Side-chain replacements in an antibody against a human FUBI-like protein

Target, the human putative ubiquitin-like protein FUBI-like protein ENSP00000310146: MRGRRRAWRGAWRGGGAADLSLLCPQVAYVRARELHTLEVTGLETVAQSKAHVASLEGLIPEDKVVLLAGSPLQNEATLGQCGVEALTTLEVVGRRLGVHNV

Starting antibody Fv: VH: EVQLVESGGGLVQPGRSLRLSCTASGFNFKNYYMSWVRQAPGKGLEWVAEIQPIDNGSHTEYAESVKGRFTISRDDSKSIVYLQMNSLRTEDTALYYCTRLYFHPDYDEDDYYESMDVWGKGTTVTVSS VL: DIQMTQSPSSVSASVGDRVTITCRASQSVGSYLNWYQQKPGKAPKLLIYAASSLQSGVPSRFSGSGSGTDFTLTISSLQPEDFASYFCQQDDSLPLTFGGGTKVEME

Here is the predicted structure of the unmutated complex.
């Protein structure tokens, strides 16, 4: 059955993106101009997630930065490395030049 | 609760060294830009240094007044930011604050704004003969 | 470097007064301006970011306005806990720079 986690040994144990032992996609959100739902395993890079949302909104991904709880994420990091978990919201906004090269 | 706690300040003679520590708790420390800001007695605030997350290569920036003498570093396994201060001068006398940088999204302007949203209580460095 | 100039350097005011503090940047910083409050013996606390956006938990009597080079922090009705020093800070470019501060004192 698609979209539902299966229990094994009596219990499903939901974790952050770093808990890949179940290999079940989890639901996360990405906010740009609109809010999008994404299925994530934690193995995706920030760049991949940004490119996906940018394609949905017709944006140029190189012009955007991804924020998690007020911190800018690096393109090469995986969502699991960044601590993205189920029901986490990522935020996509325009990239600034001048202060920090995010 | 998000907290920053500085330590390692003290009285030292000019030309000596000190290392300040800032212990962070209550947030995913490794993802955040961290900085040091100082305040000389009865004076305003001066930005000293910042360090980027390890995923960004831990790049650093310094105020011109401390460049070459101070080194900011981080240990993400301990959630600690350091400021190694070498060749100390009397004008380095100040209360040193550790700060977290917060990036505020603005979807309407397609932009973000940066602020120091969390400050420690500070640790005092006195450089005197 | 962007110089930030605050005025006045101090103001004496009473509870209930409207207090206005100004900050001027030596070049345009757009809306990349923060305001901090510092009570005696305490760390600074963020009040306003993006020139006019109120930080969570900050009372609505605080407001910020301006863009470019001229900025204003207003306390609409001063409360006893508002006697403090106030600092502006630009986040347009490195080095990050602060205004010299404005001390709001009880008269």
């Amino acid at each position: 059955m698609r979209g539902r986690r299966r229990a094994w040994r009596g219990a499903w144990r939901g974790g952050g993106a770093a808990d890949l032992s179940l290999l079940c996609p989890q639901v996360a959100y990405v906010r740009a101009r609109e809010l999008h739902t994404l299925e994530v395993t934690g193995l995706e890079t920030v760049a991949q997630s940004k490119a996906h949302v940018a394609s949905l909104e017709g944006l140029i991904p190189e012009d955007k930065v991804v924020l998690l709880a007020g911190s800018p994420l690096q393109n090469e990091a995986t969502l699991g490395q960044c601590g993205v978990e189920a029901l986490t919201t990522l935020e996509v906004v325009g990239r600034r030049l001048g202060v920090h090269n995010v | 609760e998000v907290q920053l706690v500085e330590s390692g300040g003290g009285l030292v003679q000019p030309g000596r060294s000190l290392r300040l520590s800032c212990t962070a708790s209550g947030f995913n420390f490794k993802n955040y830009y961290m900085s040091w800001v100082r305040q000389a007695p009865g004076k305003g605030l001066e930005w000293v240094a910042e360090i980027q997350p390890i995923d960004n290569g831990s790049h650093t920036e310094y105020a011109e007044s401390v460049k070459g003498r101070f080194t900011i570093s981080r240990d993400d396994s301990k959630s600690i930011v350091y400021l190694q201060m070498n060749s100390l001068r009397t004008e380095d006398t100040a209360l040193y604050y550790c700060t977290r940088l917060y990036f505020h999204p603005d979807y309407d302007e397609d932009d973000y704004y940066e602020s120091m949203d969390v400050w420690g209580k500070g640790t005092t460095v006195t450089v005197s003969s | 470097d962007i110089q930030m100039t605050q005025s006045p350097s101090s103001v004496s005011a009473s509870v209930g007064d409207r207090v206005t503090i100004t900050c001027r940047a030596s070049q345009s910083v757009g809306s990349y301006l923060n305001w901090y409050q510092q009570k005696p013996g305490k760390a600074p606390k963020l009040l306003i970011y993006a020139a006019s956006s109120l930080q969570s938990g900050v009372p609505s009597r605080f407001s910020g306005s301006g863009s470019g080079t001229d900025f204003t922090l207003t306390i609409s009705s001063l409360q006893p806990e508002d006697f403090a020093s106030y600092f502006c800070q630009q986040d347009d470019s490195l080095p990050l720079t602060f205004g010299g501060g404005t001390k709001v004192e009880m008269e």

The site includes a target loop around A69 to Q74, helix residues Q81 and C82, a strand surface bearing L67, E91 and V93, and the tail around R96 to H100. Antibody residues are marked HC (heavy chain) or LC (light chain), and unmarked residues belong to the target. Numbering is sequential along each chain and follows no antibody scheme.

All structures and binding effects here are computed predictions, not laboratory measurements. Each variant is made from and compared with the baseline, the best design so far.

1. What does L to Y at LC position 94 do? In the starting design, this CDR-L3 leucine rests against V99. Prediction: The replacement is expected to reduce affinity, so leucine stays. Tyrosine loses the V99 packing and only grazes N101, while some HC contacts with R96 and H100 disappear. The larger ring may disturb how the tail sits in this design.

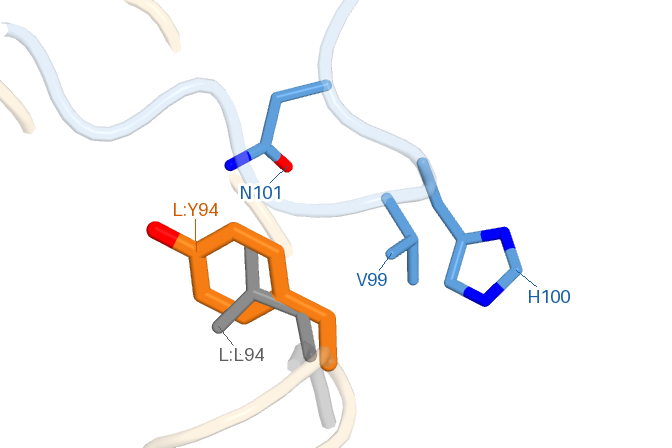
L to Y at LC position 94, with the old side chain gray, the new one orange, and target V99, H100 and N101 blue. Dashes in these pictures mark polar contacts in a single prediction; the discussion ignores those that don't recur across predictions.

2. How does Y to F at HC position 33 fare? This CDR-H1 tyrosine lies against P72 and H100. Prediction: Affinity is expected to stay about the same, and the baseline stands. Phenylalanine keeps both partners and reaches V102, suggesting that the ring matters more than its hydroxyl.

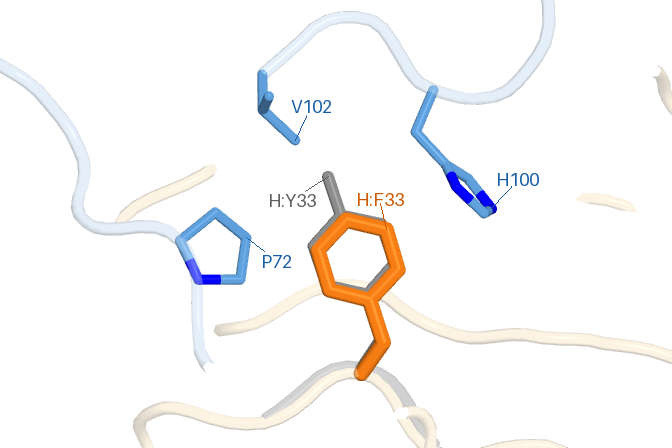
Y to F at HC position 33, beside target P72, H100 and V102.

3. What follows from Y to Q at HC position 112? This CDR-H3 tyrosine contacts V65, V93, R95 and R96, and its backbone hydrogen-bonds to R96. Prediction: Little change in affinity is expected, and tyrosine is retained. Glutamine still meets V93 and R96 and hydrogen-bonds to the G94 backbone. New polar contacts here and elsewhere may offset the lost ring packing.

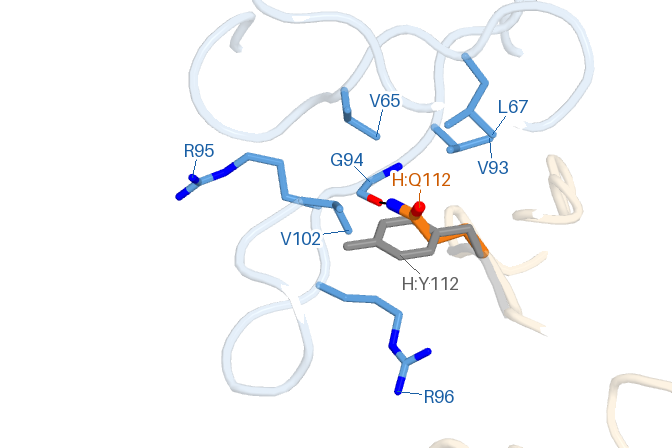
Y to Q at HC position 112, among target V65, V93, G94, R95 and R96.

4. What is the effect of N to F at HC position 28? This CDR-H1 asparagine hydrogen-bonds to the backbone of C82. Prediction: The replacement is expected to enhance affinity, and this variant becomes the baseline. Phenylalanine trades the hydrogen bond for packing against C82 and G83, and HC E114 gains a salt bridge to R96. Glycine leaves its backbone accessible, so a flat ring may gain more by covering this patch than an amide does from a bond that competes with water.

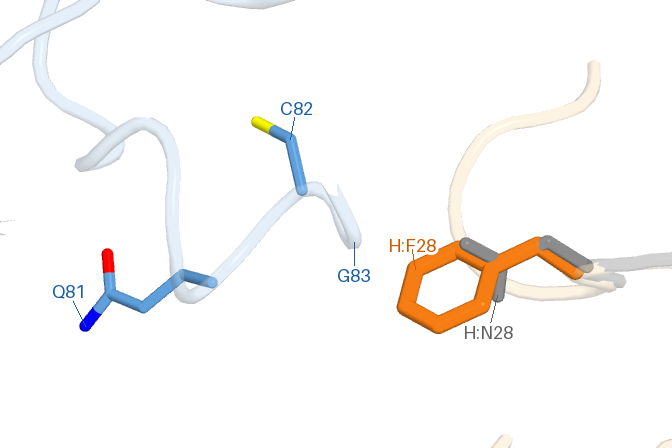
N to F at HC position 28, beside target Q81, C82 and G83.

5. What happens with Y to K at HC position 107? This CDR-H3 tyrosine sits against R31, E91 and V93 and hydrogen-bonds to E91. Prediction: Expected affinity is essentially unchanged, and lysine is not adopted. Of those partners it keeps only R31, while HC F28 gains contact with Q81 and HC F103 with G70. The contacts do not clearly explain why the loss costs so little.

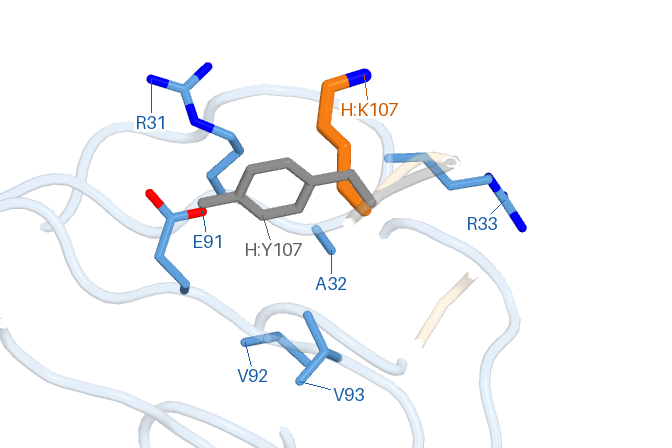
Y to K at HC position 107, near target R31, A32, E91 and V93.

6. How does D to Y at LC position 92 compare? This CDR-L3 aspartate only brushes R96 and V99. Prediction: The variant is expected to bind much like the baseline, which stays. The new residue forms a backbone-to-backbone hydrogen bond with V99. That bond needs no particular side chain, so the ring itself probably adds little.

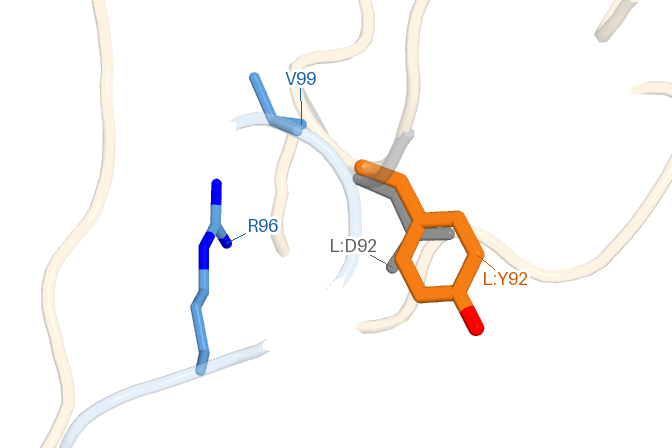
D to Y at LC position 92, near target R96 and V99.

7. What does Y to H at HC position 32 do? This CDR-H1 tyrosine touches S71 and hydrogen-bonds to the A69 backbone. Prediction: No appreciable shift in affinity is expected, so tyrosine remains. Histidine hydrogen-bonds to S71 instead, as does the backbone of HC N31. Either polar ring seems able to find a partner on this loop.

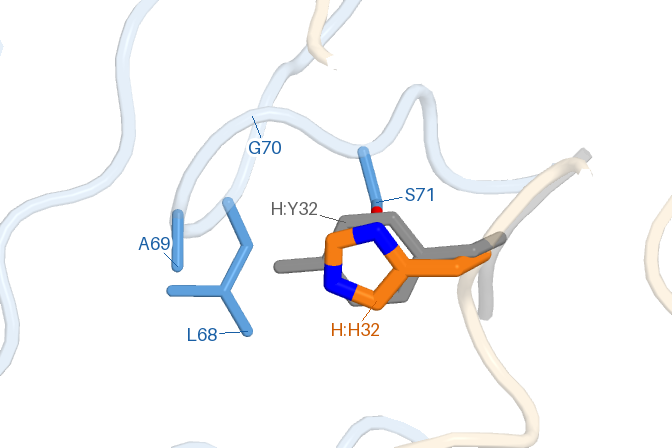
Y to H at HC position 32, alongside target L68, A69, G70 and S71.

8. How does Y to F at HC position 33 fare with HC F28 present? The tyrosine now contacts P72, H100 and V102. Prediction: Affinity is again expected to hold level, and the replacement is set aside. Phenylalanine keeps P72 and H100, though not V102. The hydroxyl appears dispensable in both backgrounds.

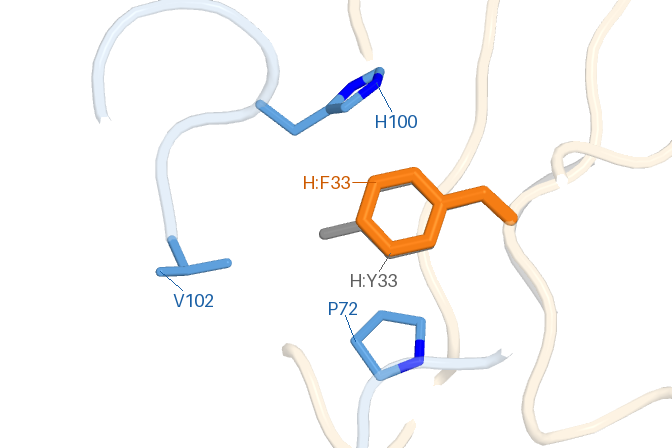
Y to F at HC position 33, with target P72, H100 and V102.

9. What does L to Y at LC position 94 do in the current baseline? Here leucine touches both V99 and H100. Prediction: This time affinity is expected to be about equal, and leucine is kept. Tyrosine preserves both contacts and hydrogen-bonds to H100, while the HC E114 salt bridge to R96 is lost. Holding on to V99 may be what separates this result from variant 1.

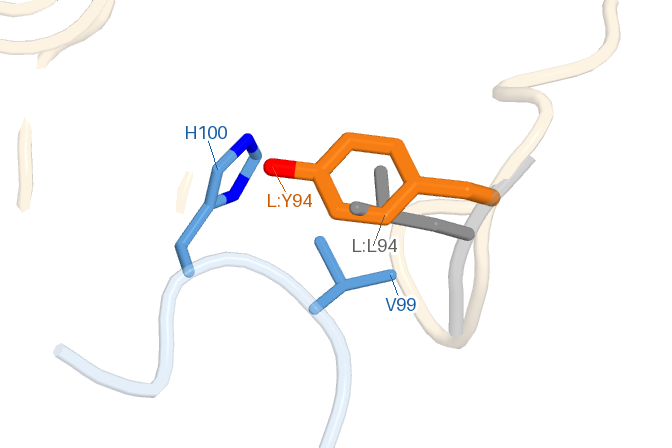
L to Y at LC position 94, beside target V99 and H100.

10. What follows from L to K at HC position 101? This CDR-H3 leucine makes only glancing contact with G70 and H100. Prediction: The expected effect on affinity is neutral, leaving the baseline as it is. Lysine settles against H100 but forms no salt bridge, so the added packing may merely repay the cost of bringing a charge into the interface.

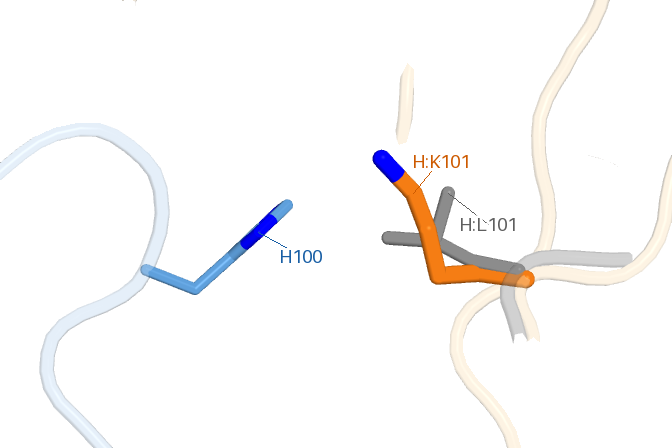
L to K at HC position 101, next to target H100.

11. What happens with N to D at HC position 56? This CDR-H2 asparagine rests on Q74. Prediction: Affinity is expected to remain similar, and aspartate is not carried forward. It gives up the Q74 packing and sits near E76, which is also negative. New contacts elsewhere, including a hydrogen bond from the HC P53 backbone to Q74, may balance any repulsion.

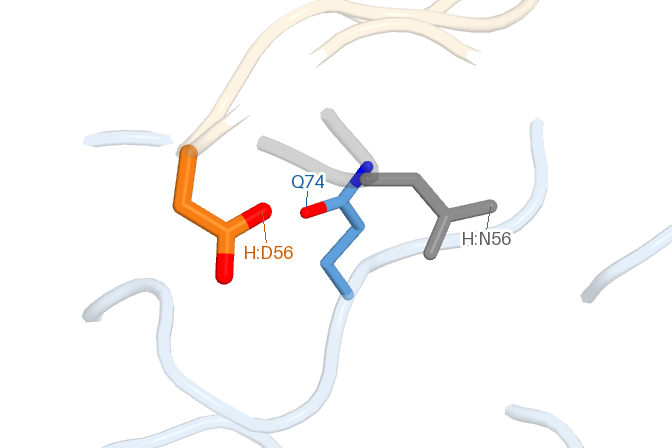
N to D at HC position 56 near target Q74, with the old binder superimposed on the new pose.

12. What happens with N to F at HC position 56? The baseline still has asparagine against Q74. Prediction: This replacement is expected to enhance affinity slightly, and it joins HC F28 in the baseline. The ring spans P72, L73, Q74 and V102, touching both loop and tail. Broader nonpolar contact plausibly accounts for the small gain.

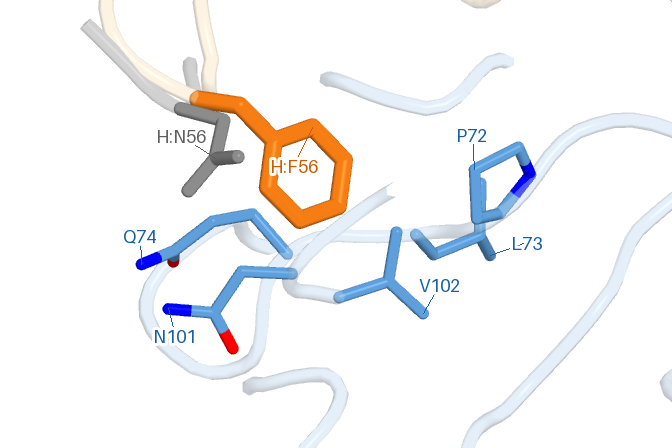
N to F at HC position 56, among target P72, L73, Q74 and V102.

13. What is the effect of F to K at HC position 28? The phenylalanine covers C82 and G83. Prediction: Lysine is expected to reduce affinity, so phenylalanine stays. Lysine keeps G83 and forms a salt bridge with E85, but loses C82. Together with variant 4, this suggests that covering the patch is worth more than a hydrogen bond or charge pair here.

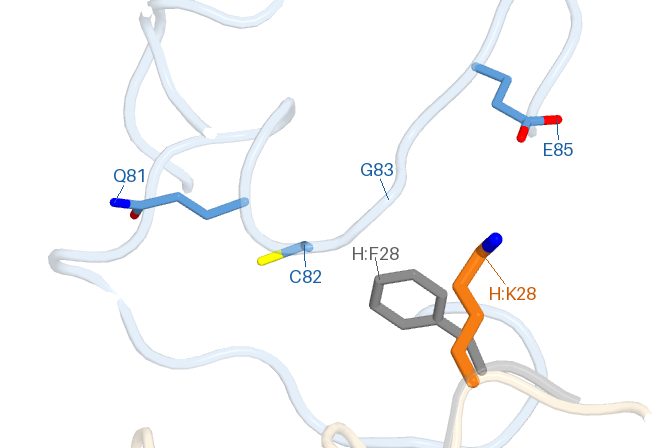
F to K at HC position 28, near target Q81, C82, G83 and E85.

14. How does N to M at HC position 31 compare? This CDR-H1 asparagine hydrogen-bonds to the C82 backbone. Prediction: The change is expected to reduce affinity a little and is dropped. Methionine touches C82 and bonds to S71 through its own backbone, but its side chain cannot replace the amide's hydrogen bond. HC K30 also loses its bond to the Q81 backbone, and HC F28 leaves G83. Asparagine may help align this loop with the helix.

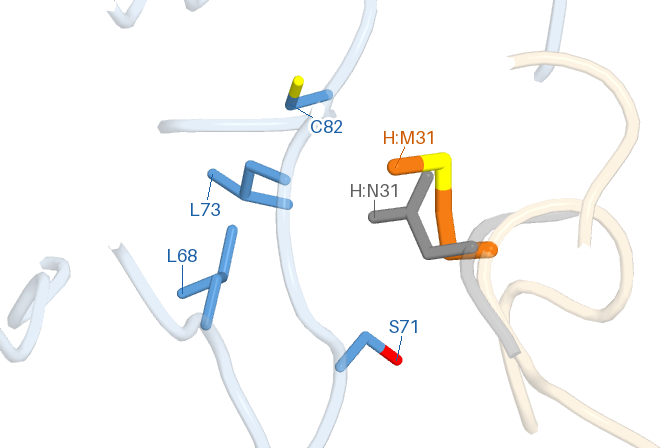
N to M at HC position 31, among target L68, S71, L73 and C82.

15. What does Y to N at HC position 33 do? The tyrosine lies against P72, H100 and V102. Prediction: Asparagine is expected to reduce affinity, and the baseline holds. The shorter side chain scarcely reaches P72 and H100, and HC Y112 loses contact with V102. Since phenylalanine is tolerated in both earlier tests, the likely cause is loss of the aromatic ring, a good partner for proline and histidine.

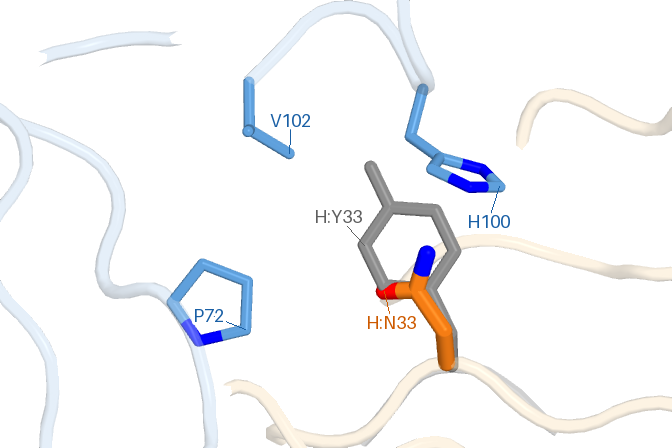
Y to N at HC position 33, beside target P72, H100 and V102.

16. What follows from D to L at HC position 111? This CDR-H3 aspartate lies just within reach of V93, G94 and R96. Prediction: Leucine is expected to enhance affinity slightly and enters the baseline. It only skims V93 and G94. Elsewhere, LC L96 gains contact with V99, and the HC Y112 backbone loses its hydrogen bond to R96. These contacts offer no clear explanation, though removing a charge that lacks a firm partner may help.

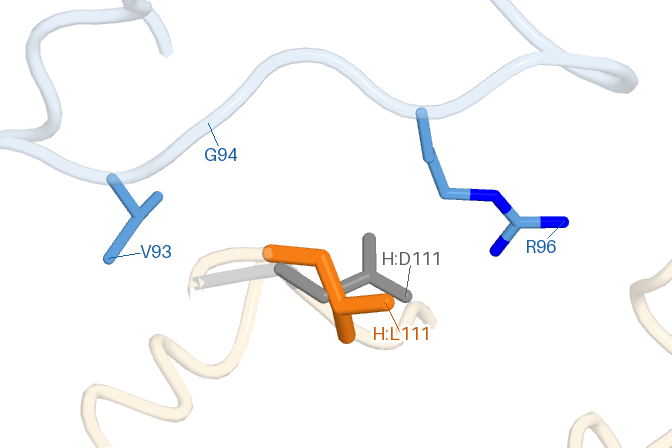
D to L at HC position 111, near target V93, G94 and R96.

17. How does F to N at HC position 56 fare with HC L111 present? This restores the original residue where the ring touches P72, L73, Q74 and V102. Prediction: About the same affinity is expected, and phenylalanine remains. Asparagine hardly reaches Q74, but HC N31 gains contact with L73 and LC D92 forms a backbone hydrogen bond with V99. The ring's advantage seems small and may depend on the rest of the design.

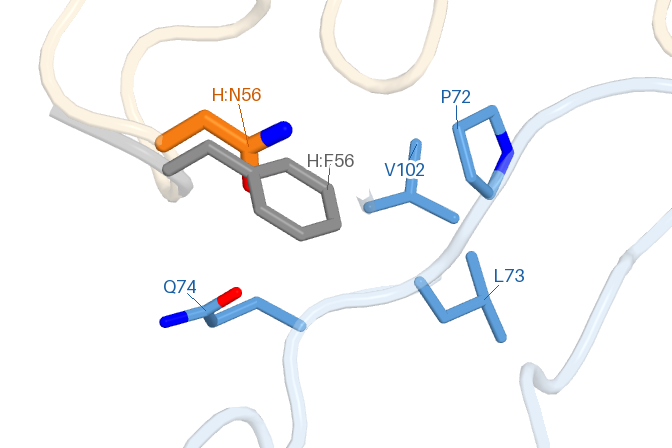
F to N at HC position 56, with target P72, L73, Q74 and V102.

18. What is the effect of F to V at HC position 56? The ring again starts against P72, L73, Q74 and V102. Prediction: Valine is expected to reduce affinity slightly and is not kept. It retains only Q74, which neighboring HC D55 stops touching. Because asparagine is tolerated, smaller size alone cannot explain this; valine's branched shape may suit the loop less well.

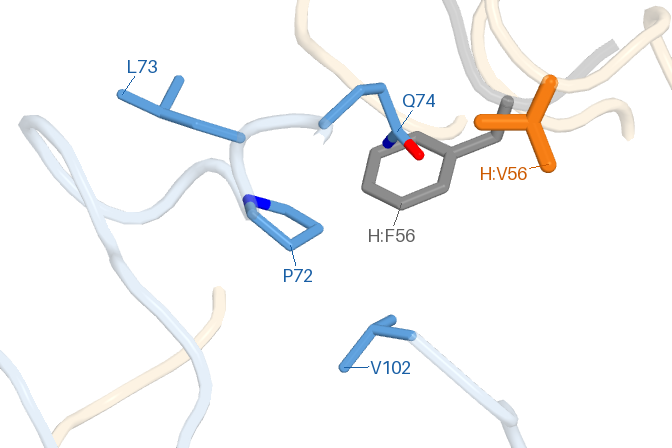
F to V at HC position 56, beside target P72, L73, Q74 and V102.

The best design overall carries three HC replacements: N to F at position 28, N to F at position 56 and D to L at position 111. Together they are expected to enhance affinity greatly over the start, and the interface is modelled with confidence.

Final antibody Fv: VH: EVQLVESGGGLVQPGRSLRLSCTASGFFFKNYYMSWVRQAPGKGLEWVAEIQPIDFGSHTEYAESVKGRFTISRDDSKSIVYLQMNSLRTEDTALYYCTRLYFHPDYDEDLYYESMDVWGKGTTVTVSS VL: DIQMTQSPSSVSASVGDRVTITCRASQSVGSYLNWYQQKPGKAPKLLIYAASSLQSGVPSRFSGSGSGTDFTLTISSLQPEDFASYFCQQDDSLPLTFGGGTKVEME

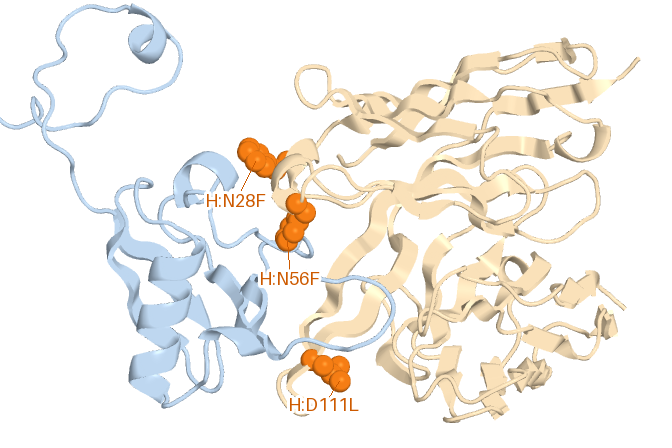
The whole final complex, with the target pale blue, the antibody pale orange and the side chains that differ from the start as orange spheres.

Against this target, the predictions most clearly favor aromatic rings in CDR-H1: phenylalanine at HC 28 over Q81 to G83, and tyrosine or phenylalanine at HC 33 against P72 and H100. They lean more mildly toward a hydrogen-bonding asparagine at HC 31, leucine at HC 111 and phenylalanine at HC 56, although asparagine does about as well at HC 56 in the final background.

CDR-H3 supplies much of the remaining modelled interface. HC F103 and HC P105 cover L67, while HC Y107 and HC Y112 meet V93, though these last positions tolerate lysine and glutamine respectively. Acidic side chains provide polar contacts: HC D110 with K64, LC D91 with R96, and HC E50 and HC E114 with H100. These acids, HC F103 and HC P105 are never varied, so their importance is inferred from structure alone.

The predictions argue against lysine at HC 28 and asparagine at HC 33, and more weakly against methionine at HC 31 and valine at HC 56. At LC 94 they favor keeping leucine against V99, since tyrosine is neutral at best. Above all, they favor preserving ring contact with the C82 and P72 patches, even where a replacement offers a new salt bridge.